Engineer: The target is transcription regulator PadR N-terminal domain-containing protein.

Target sequence: MMNIEEYMKTEITNKLISTPMKLLLIIGLLYEETQEWPGVSEIYTQINRNTHVWYNWQDFFLQQGLIEIKETKSAVGSTKKIVILTEKGRKIYELLKDCMDRLALIENEK

Starting nanobody, numbered sequentially: QVQLQESGGGLVQAGGSLRLSCAASGNTFRISPYGWYRQAPGKEREFVAAITSKGVTTYADSVKGRFTISRDNAKNTVYLQMNSLKPEDTAVYYCASLQRGYWGQGTQVTVSS

Modelled complex:
């Protein structure tokens, strides 16, 4: 199983980014690595199943037009909610990811 | 967890070229930035080159124009093309996953005059 939370546990990243920024990064990183938009359950796995963390910010992300949520059927037939970054959400994710990459480069330069 | 294995080191005459490879195992390759470092005997490890997940590169001044870092996401591999090699490039070269601080075991590059 992919562990985006562990990827994000650097000293700099863990201290400098807020919870909603981490959630947007999780969505985008899962998509970039797997080429599929994550289900809400996959996001829960990345936040130690603290579902309150997701629902505290879900409405904000929807209200600001950063995500869309689509329902589909899982492999076992139950309803699955898929979280998709909008174009605006993707642009913000890309800025955050670029910042995170550049911080890693800076920390490792002489 | 990531494991990194360097290869491609060896002995080469000054002015020659070598291509180092770094095979990465585990997940998260596509999203990870990578770097190359080197350590000569009796010296501190020094930065050589880095590449972000989107392909943006950075080089130490001592290698600019001679070395090129690249990545192949299909092969989970990072490369260092070293041209116009000089005796001062002699070192053990290490690949690193920069976000997580994982390091390979290193590969020896020796440049004879």
């Amino acid at each position: 199983m992919m562990n985006i939370e562990e990827y994000m546990k650097t000293e700099i990243t863990n201290k400098l980014i807020s919870t909603p920024m981490k959630l947007l990064l999780i969505i985008g990183l899962l998509y970039e690595e797997t080429q599929e938009w994550p289900g809400v359950s996959e996001i829960y796995t990345q936040i130690n199943r603290n579902t309150h963390v997701w629902y505290n910010w879900q409405d904000f992300f929807l209200q600001q037009g950063l995500i869309e949520i689509k329902e589909t059927k899982s492999a076992v037939g139950s309803t699955k909610k898929i979280v998709i970054l909008t174009e605006k959400g993707r642009k913000i994710y890309e800025l955050l990811k670029d910042c995170m990459d550049r911080l890693a480069l800076i920390e490792n330069e002489k | 967890q990531v494991q990194l294995q360097e290869s491609g080191g060896g002995l080469v005459q000054a002015g020659g070229s070598l291509r180092l490879s770094c095979a990465a195992s585990g997940n998260t390759f596509r999203i990870s930035p990578y770097g190359w470092y080197r350590q000569a005997p009796g010296k501190e490890r020094e930065f050589v080159a880095a590449i972000t997940s989107k392909g943006v590169t950075t080089y130490a001044d001592s290698v600019k124009g001679r070395f090129t870092i690249s990545r192949d996401n299909a092969k989970n591999t990072v490369y260092l093309q070293m041209n116009s090699l000089k005796p001062e490039d002699t070192a053990v070269y290490y690949c690193a996953s920069l976000q997580r601080g994982y390091w390979g075991q290193g590969t020896q590059v020796t440049v004879s005059s």

Analyst: All structures and binding outcomes here are computed predictions, not measurements.

Engineer: The first edit is binder isoleucine 31 to leucine, in CDR1. Ile31 rests against target Tyr7 and Leu29, and its backbone hydrogen-bonds to Tyr7 and Lys97. Is this variant predicted to bind worse?

Analyst: No, about equally, so the starting design remains the current lead. Leucine keeps the packing and the Lys97 bond, loses the Tyr7 bond and reaches target Met2. Similar size and hydrophobicity probably make it an even trade.

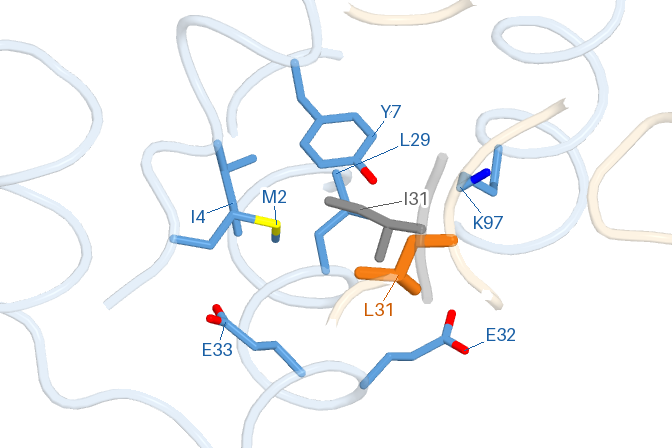
Isoleucine 31 to leucine near Tyr7, Leu29 and Lys97, with the old side chain gray, the new orange and target residues blue. These views use one predicted model apiece and draw its polar contacts as dashes; the discussion ignores those that don't recur across predictions.

Engineer: Take isoleucine 31 to leucine with two CDR2 edits, isoleucine 51 to valine and threonine 52 to histidine. Ile51 has no consistent target contact, while Thr52 lies against target Asp101. Beneficial, detrimental or neutral?

Analyst: Detrimental, in the prediction, with no reliable placement on the target. Leucine alone is tolerated, which casts suspicion on the CDR2 edits. Histidine may crowd Asp101, but it isn't isolated.

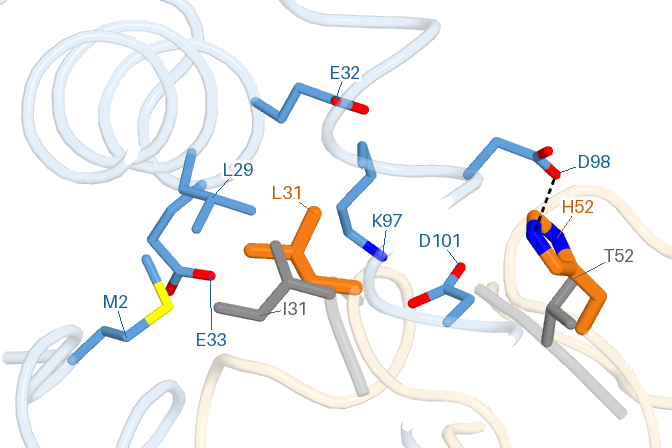
Isoleucine 31 to leucine and threonine 52 to histidine, near target Leu29, Lys97 and Asp101.

Engineer: Binder Ser53 hydrogen-bonds to target Lys97 and Asp101. After serine 53 to arginine, does it attach better?

Analyst: No, predicted binding is about as before. Arginine forms salt bridges with target Glu94 and Asp101 but brings its positive charge close to Lys97. Attraction and repulsion may cancel.

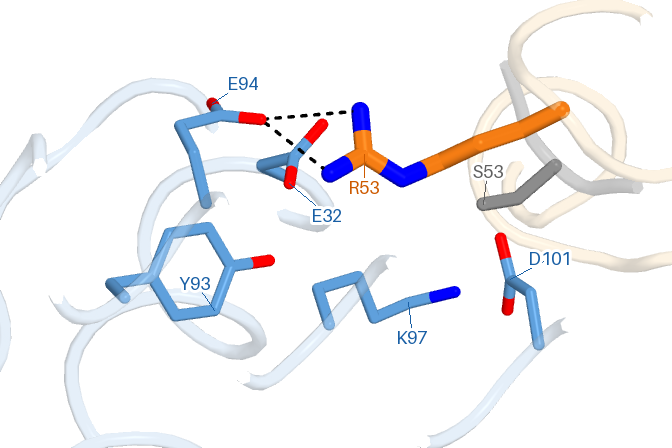
Serine 53 to arginine, near target Glu94, Lys97 and Asp101.

Engineer: Next come lysine 54 to arginine and, in CDR3, leucine 98 to methionine and tyrosine 102 to aspartate. Lys54 pairs with target Glu32, Leu98 leans on Asn108, and Tyr102 grazes Glu6. Which binds more strongly, variant or current lead?

Analyst: Neither; they look equivalent in the prediction. Arg54 pairs with target Glu32 and Glu94 but sits near Lys97. Met98 adds Leu105 packing and a backbone bond to Asn108, while Asp102 makes no lasting contact. Binder Arg30 loses target Glu33, so gains may offset losses.

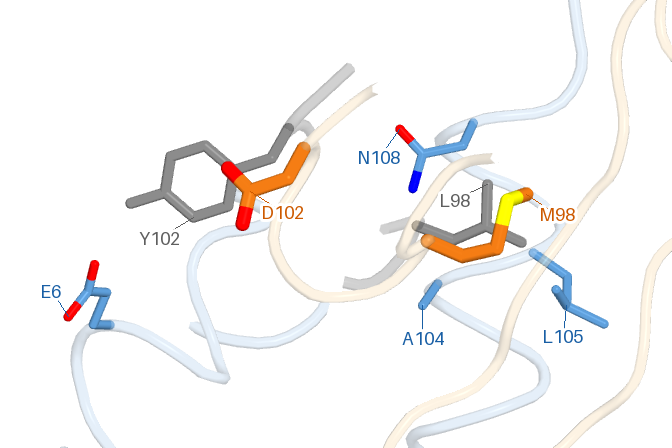
Leucine 98 to methionine and tyrosine 102 to aspartate, near target Glu6, Leu105 and Asn108.

Engineer: Consider isoleucine 31 to valine, leucine 98 to isoleucine and tyrosine 102 to leucine, at the binder's contacts with target Tyr7, Asn108 and, marginally, Glu6. Do they hurt binding?

Analyst: Yes, they are predicted to hurt, leaving the binding arrangement uncertain. Valine might underfill the space beside target Tyr7 and Leu29, though any of these edits could be responsible.

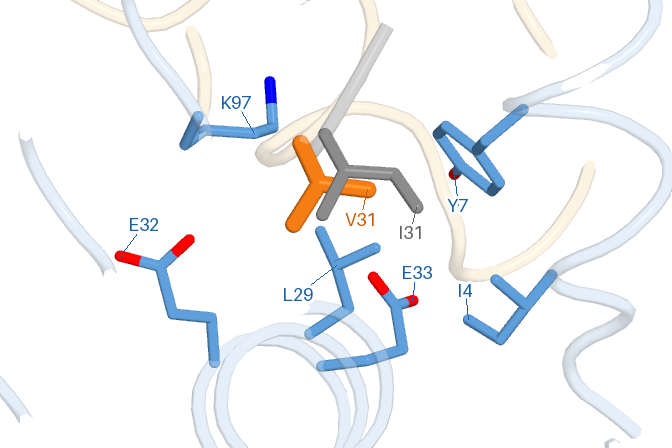
Isoleucine 31 to valine, near target Tyr7, Leu29 and Lys97.

Engineer: Is isoleucine 31 to aspartate, at that same Tyr7 and Leu29 contact, a gain-of-affinity edit?

Analyst: No, it reduces predicted affinity, and no dependable pose emerges. A charge probably suits this hydrophobic patch poorly, especially with the target's acidic Glu32 and Glu33 nearby.

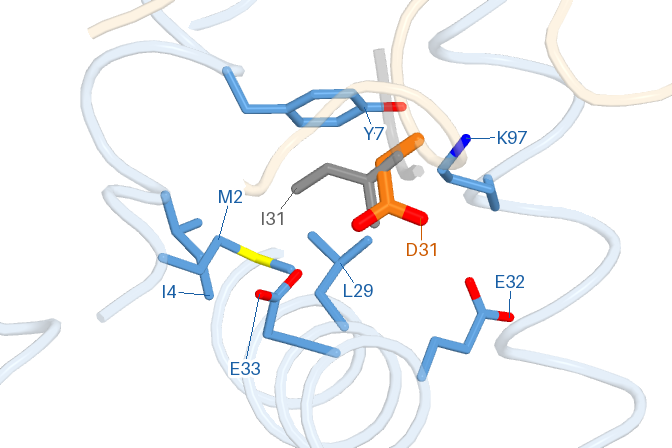
Isoleucine 31 to aspartate, near target Tyr7, Leu29, Glu32 and Glu33.

Engineer: Binder Tyr102 only brushes target Glu6. Will the tyrosine 102 to proline variant bind worse?

Analyst: Yes, worse by the prediction, with no trustworthy pose. So faint a contact hardly explains that. Proline restricts the backbone and may distort the base of CDR3.

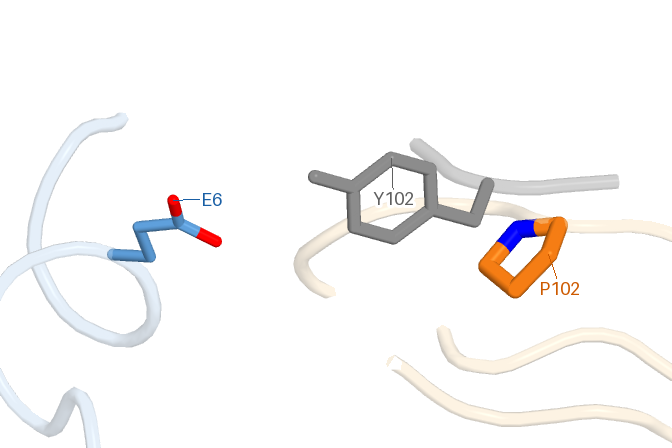
Tyrosine 102 to proline, near target Glu6.

Engineer: In CDR1, Phe29 scarcely reaches target Glu33. How would you label phenylalanine 29 to isoleucine?

Analyst: Neutral, as modelled. Isoleucine holds no consistent target contact, and although contacts shift elsewhere, the ring seems dispensable.

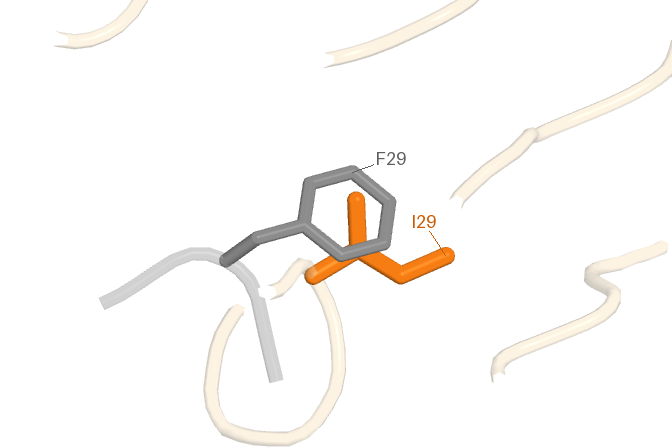
Phenylalanine 29 to isoleucine, with no target residue close enough to draw.

Engineer: Back beside target Glu6, does the binder attach better after tyrosine 102 to phenylalanine?

Analyst: No, it is expected to attach about as before. Phenylalanine makes no stable contact, suggesting the hydroxyl contributes little.

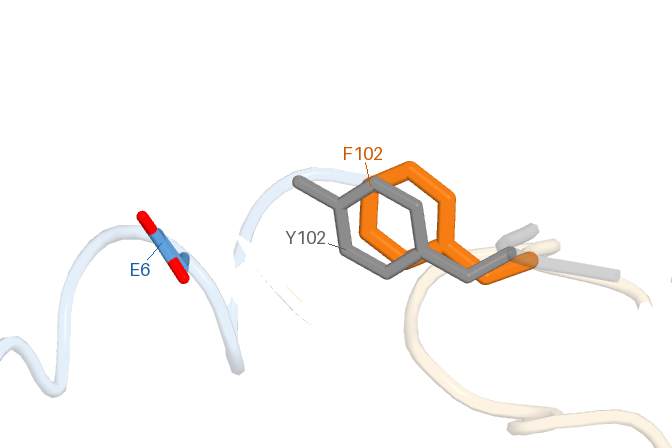
Tyrosine 102 to phenylalanine, near target Glu6.

Engineer: Now isoleucine 31 to tyrosine, alanine 50 to leucine and threonine 52 to lysine. The old residues touch target Tyr7 and Leu29, Leu105, and Asp101, respectively. How does this rank against the current lead?

Analyst: The current lead is predicted to bind far more strongly, and the variant has no reliable placement. Each edit enlarges a residue already against the target, so crowding is plausible, though the blame can't be divided.

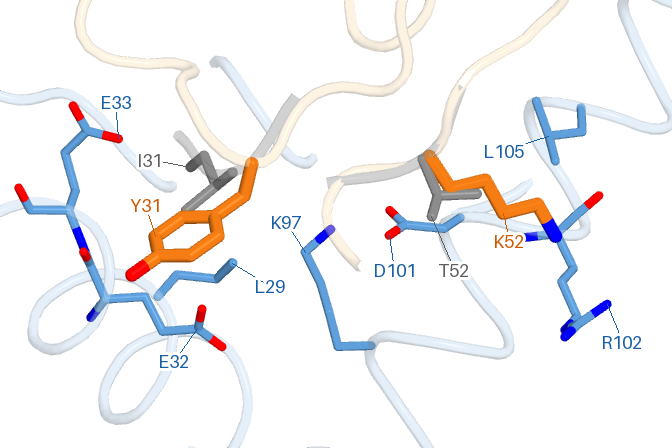
Isoleucine 31 to tyrosine and threonine 52 to lysine, laid onto the earlier design's pose near target Leu29, Lys97 and Asp101.

Engineer: In CDR3, Gln99 contacts target Tyr7 and Thr10 and hydrogen-bonds to Thr13. Does glutamine 99 to tryptophan hurt?

Analyst: No, predicted binding is essentially unchanged. Tryptophan hydrogen-bonds to target Tyr7 and reaches Met100 and Ala104. A ring fits, but losing the Thr13 bond and binder Arg30's hold on target Glu33 may offset that.

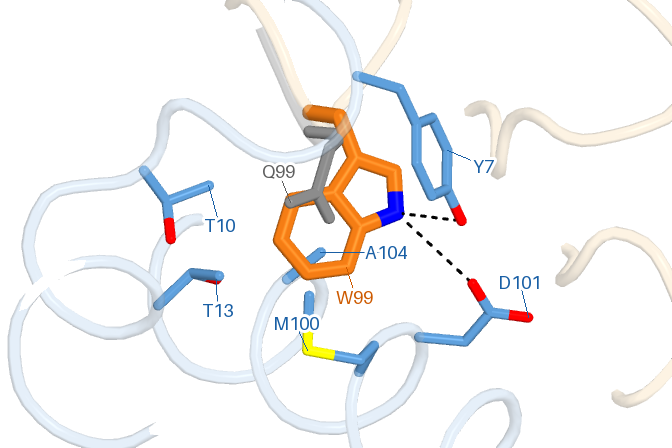
Glutamine 99 to tryptophan, near target Tyr7, Thr13, Met100 and Ala104.

Engineer: Binder Thr28 skims target Met2 and Glu33. Does threonine 28 to tryptophan gain affinity?

Analyst: No, computed affinity is about the same. Trp28 covers target Met1, Met2 and Glu33, while binder Arg30 shifts from Glu33 to Glu32. Packing against a possibly mobile chain end may be worth little.

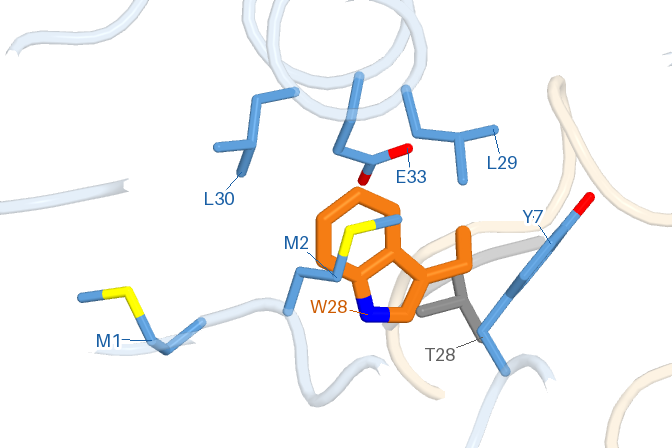
Threonine 28 to tryptophan, near target Met1, Met2 and Glu33.

Engineer: Binder Asn27 sits against target Met2. Is the asparagine 27 to tyrosine variant going to bind worse?

Analyst: No, about equally in the prediction. Tyrosine settles against target Met1 instead, apparently exchanging one peripheral contact for another.

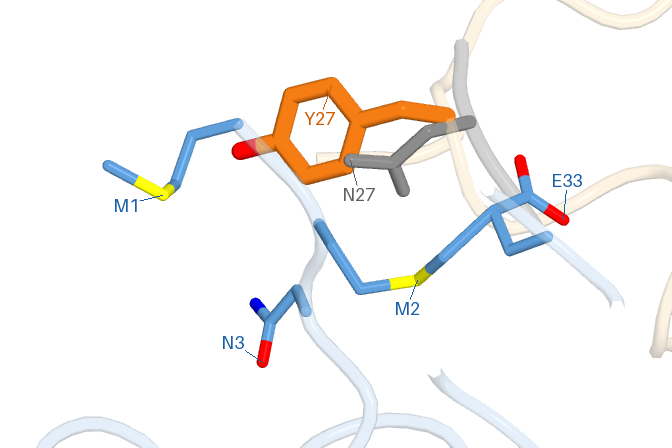
Asparagine 27 to tyrosine, near target Met1 and Met2.

Engineer: What label fits glutamine 99 to phenylalanine, replacing the residue that meets target Tyr7, Thr10 and Thr13?

Analyst: Neutral is the prediction. The ring lies against target Tyr7, Met100, Asp101 and Ala104 but cannot hydrogen-bond, so added packing may only compensate for the lost Thr13 bond.

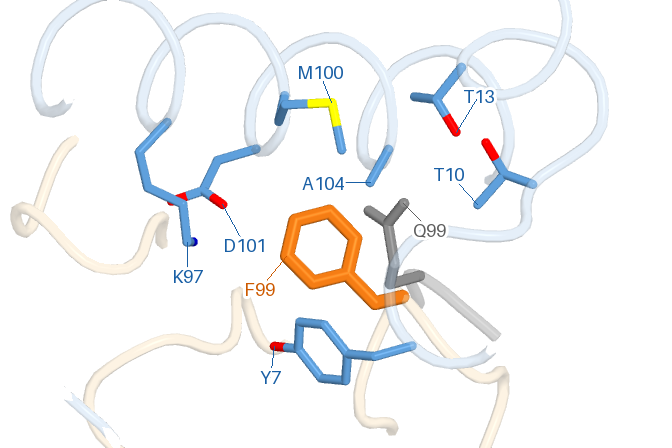
Glutamine 99 to phenylalanine, near target Tyr7, Met100, Asp101 and Ala104.

Engineer: Binder Leu98 leans on target Asn108. After leucine 98 to glycine, does it attach better?

Analyst: Yes, it is predicted to attach better, and this becomes the current lead. Glycine itself only grazes the target. However, the backbone of binder Ser97 now bonds to target Asn108, as binder Tyr37 loses its bond there, and binder Pro33 meets target Leu105. Less bulk and more flexibility may let the loop settle against this helix.

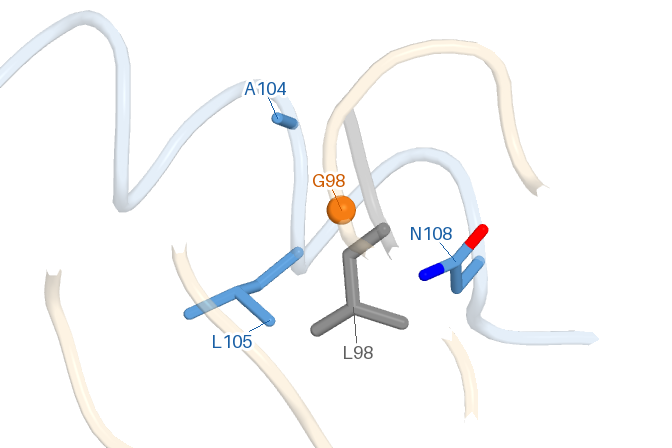
Leucine 98 to glycine, near target Ala104, Leu105 and Asn108.

Engineer: With Gly98 carried forward, take isoleucine 31 to valine, glycine 35 to histidine and serine 53 to alanine. Ile31 contacts target Met2, Tyr7 and Leu29, Gly35 just reaches Leu105, and Ser53 bonds to Lys97 and Asp101. Which is stronger, variant or current lead?

Analyst: The current lead, by a wide predicted margin, and the variant's pose is unresolved. Alanine removes a hydrogen-bonding hydroxyl, histidine adds bulk and valine trims packing. Any of them could contribute.

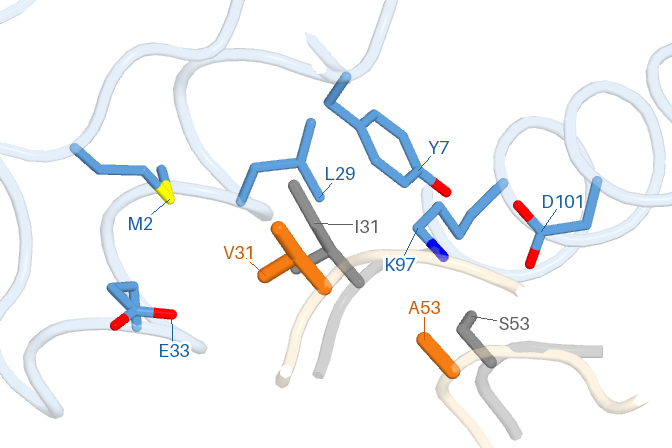
Isoleucine 31 to valine and serine 53 to alanine, near target Tyr7, Lys97 and Asp101.

Engineer: In the current lead, Ser53 holds target Lys97 and Asp101, with a backbone bond to Asp101 too. Does serine 53 to arginine hurt here?

Analyst: Yes, it hurts predicted binding. Arginine pairs with target Glu32, Glu94 and Asp101, but sits near Lys97 and loses that backbone bond, while binder Lys54 loses Glu32. The edit is neutral in the starting design, so serine may simply have more to lose here.

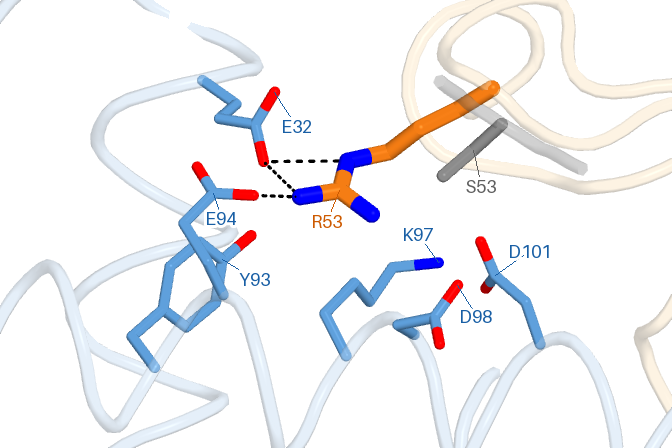
Serine 53 to arginine, near target Glu32, Glu94, Lys97 and Asp101.

Engineer: Beside Gly98, binder Gln99 now rests only on target Tyr7. Is glutamine 99 to tyrosine a gain-of-affinity edit?

Analyst: Yes, predicted affinity improves, making this the current lead. Tyrosine contacts target Tyr7, Met8, Met100 and Ala104, and hydrogen-bonds to Asp101's side chain and backbone. Binder Thr28 and Ser32 also gain bonds to target Tyr7. A ring with a polar tip seems to suit this mixed surface. The phenylalanine and tryptophan variants carry Leu98, however, so the hydroxyl's role isn't isolated.

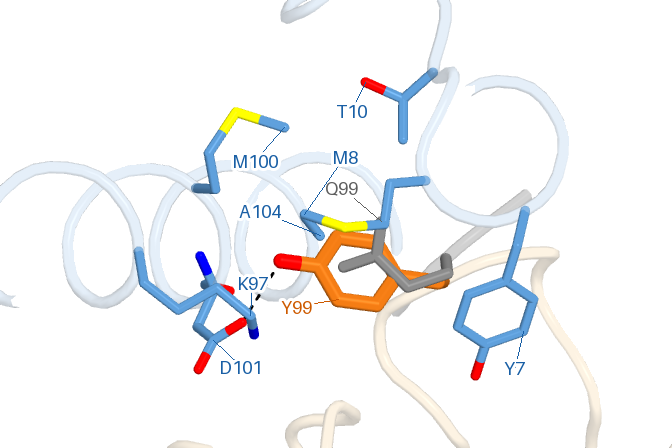
Glutamine 99 to tyrosine, near target Tyr7, Met8, Met100, Asp101 and Ala104.

Engineer: Keeping Gly98 and Tyr99, add isoleucine 31 to leucine, valine 56 to threonine and arginine 100 to glutamine. Ile31 touches target Met2, Tyr7 and Leu29, Val56 brushes Asp98 and Arg102, and Arg100 lies against Tyr7. Will this variant bind worse?

Analyst: No, it is predicted to bind better and becomes the current lead. Thr56 hydrogen-bonds to target Asp98, Leu31 shifts to Glu32 while keeping its backbone bond to Lys97, and Gln100 stays against Tyr7. Threonine's hydroxyl plausibly suits that charged patch better than valine, but no edit can take individual credit.

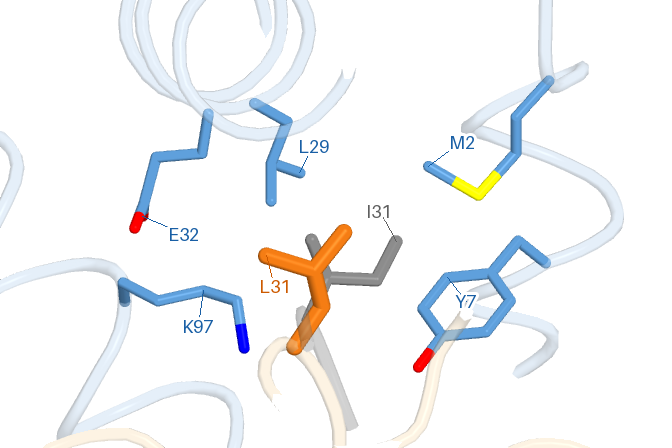
Isoleucine 31 to leucine, near target Tyr7, Glu32 and Lys97.

Engineer: Which design is best overall?

Analyst: That last variant, carrying Leu31, Thr56, Gly98, Tyr99 and Gln100. It is predicted to bind far better than the start, with a confidently modelled interface.

Final sequence: QVQLQESGGGLVQAGGSLRLSCAASGNTFRLSPYGWYRQAPGKEREFVAAITSKGTTTYADSVKGRFTISRDNAKNTVYLQMNSLKPEDTAVYYCASGYQGYWGQGTQVTVSS

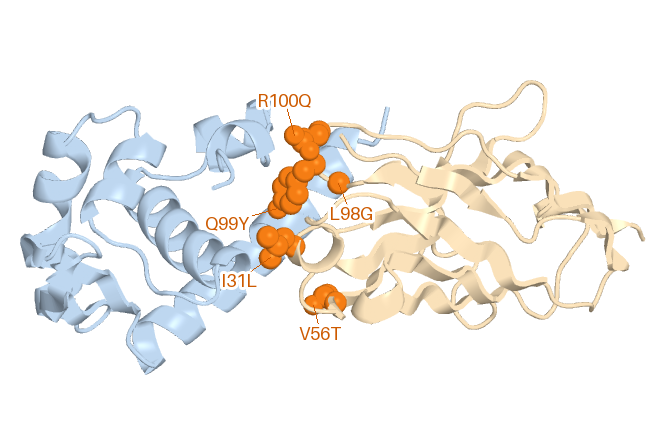
The whole final complex, with the target pale blue, the binder pale orange and side chains that differ from the start as orange spheres.

Engineer: What does this target want from a binder?

Analyst: The predictions favor a close fit along the target helix running from Glu94 to Asn108, together with contact at Tyr7. In CDR3, they favor glycine at 98 and tyrosine at 99, which packs near target Tyr7 and Ala104 and bonds to Asp101.

In CDR2, they favor small hydroxyl-bearing residues at 52, 53 and 56, facing target Lys97, Asp98 and Asp101, with a positive residue at 54 for Glu32 and Glu94. Binder position 31 suits isoleucine or leucine, while Pro33 and Ala50 cover target Leu105.

They disfavor aspartate at binder position 31, proline at 102 and, alongside Gly98, arginine at 53. Bulk at 35, 50 or 52 and valine or tyrosine at 31 are suspect, though seen only in combinations. Larger rings at 27 or 28 add no predicted benefit.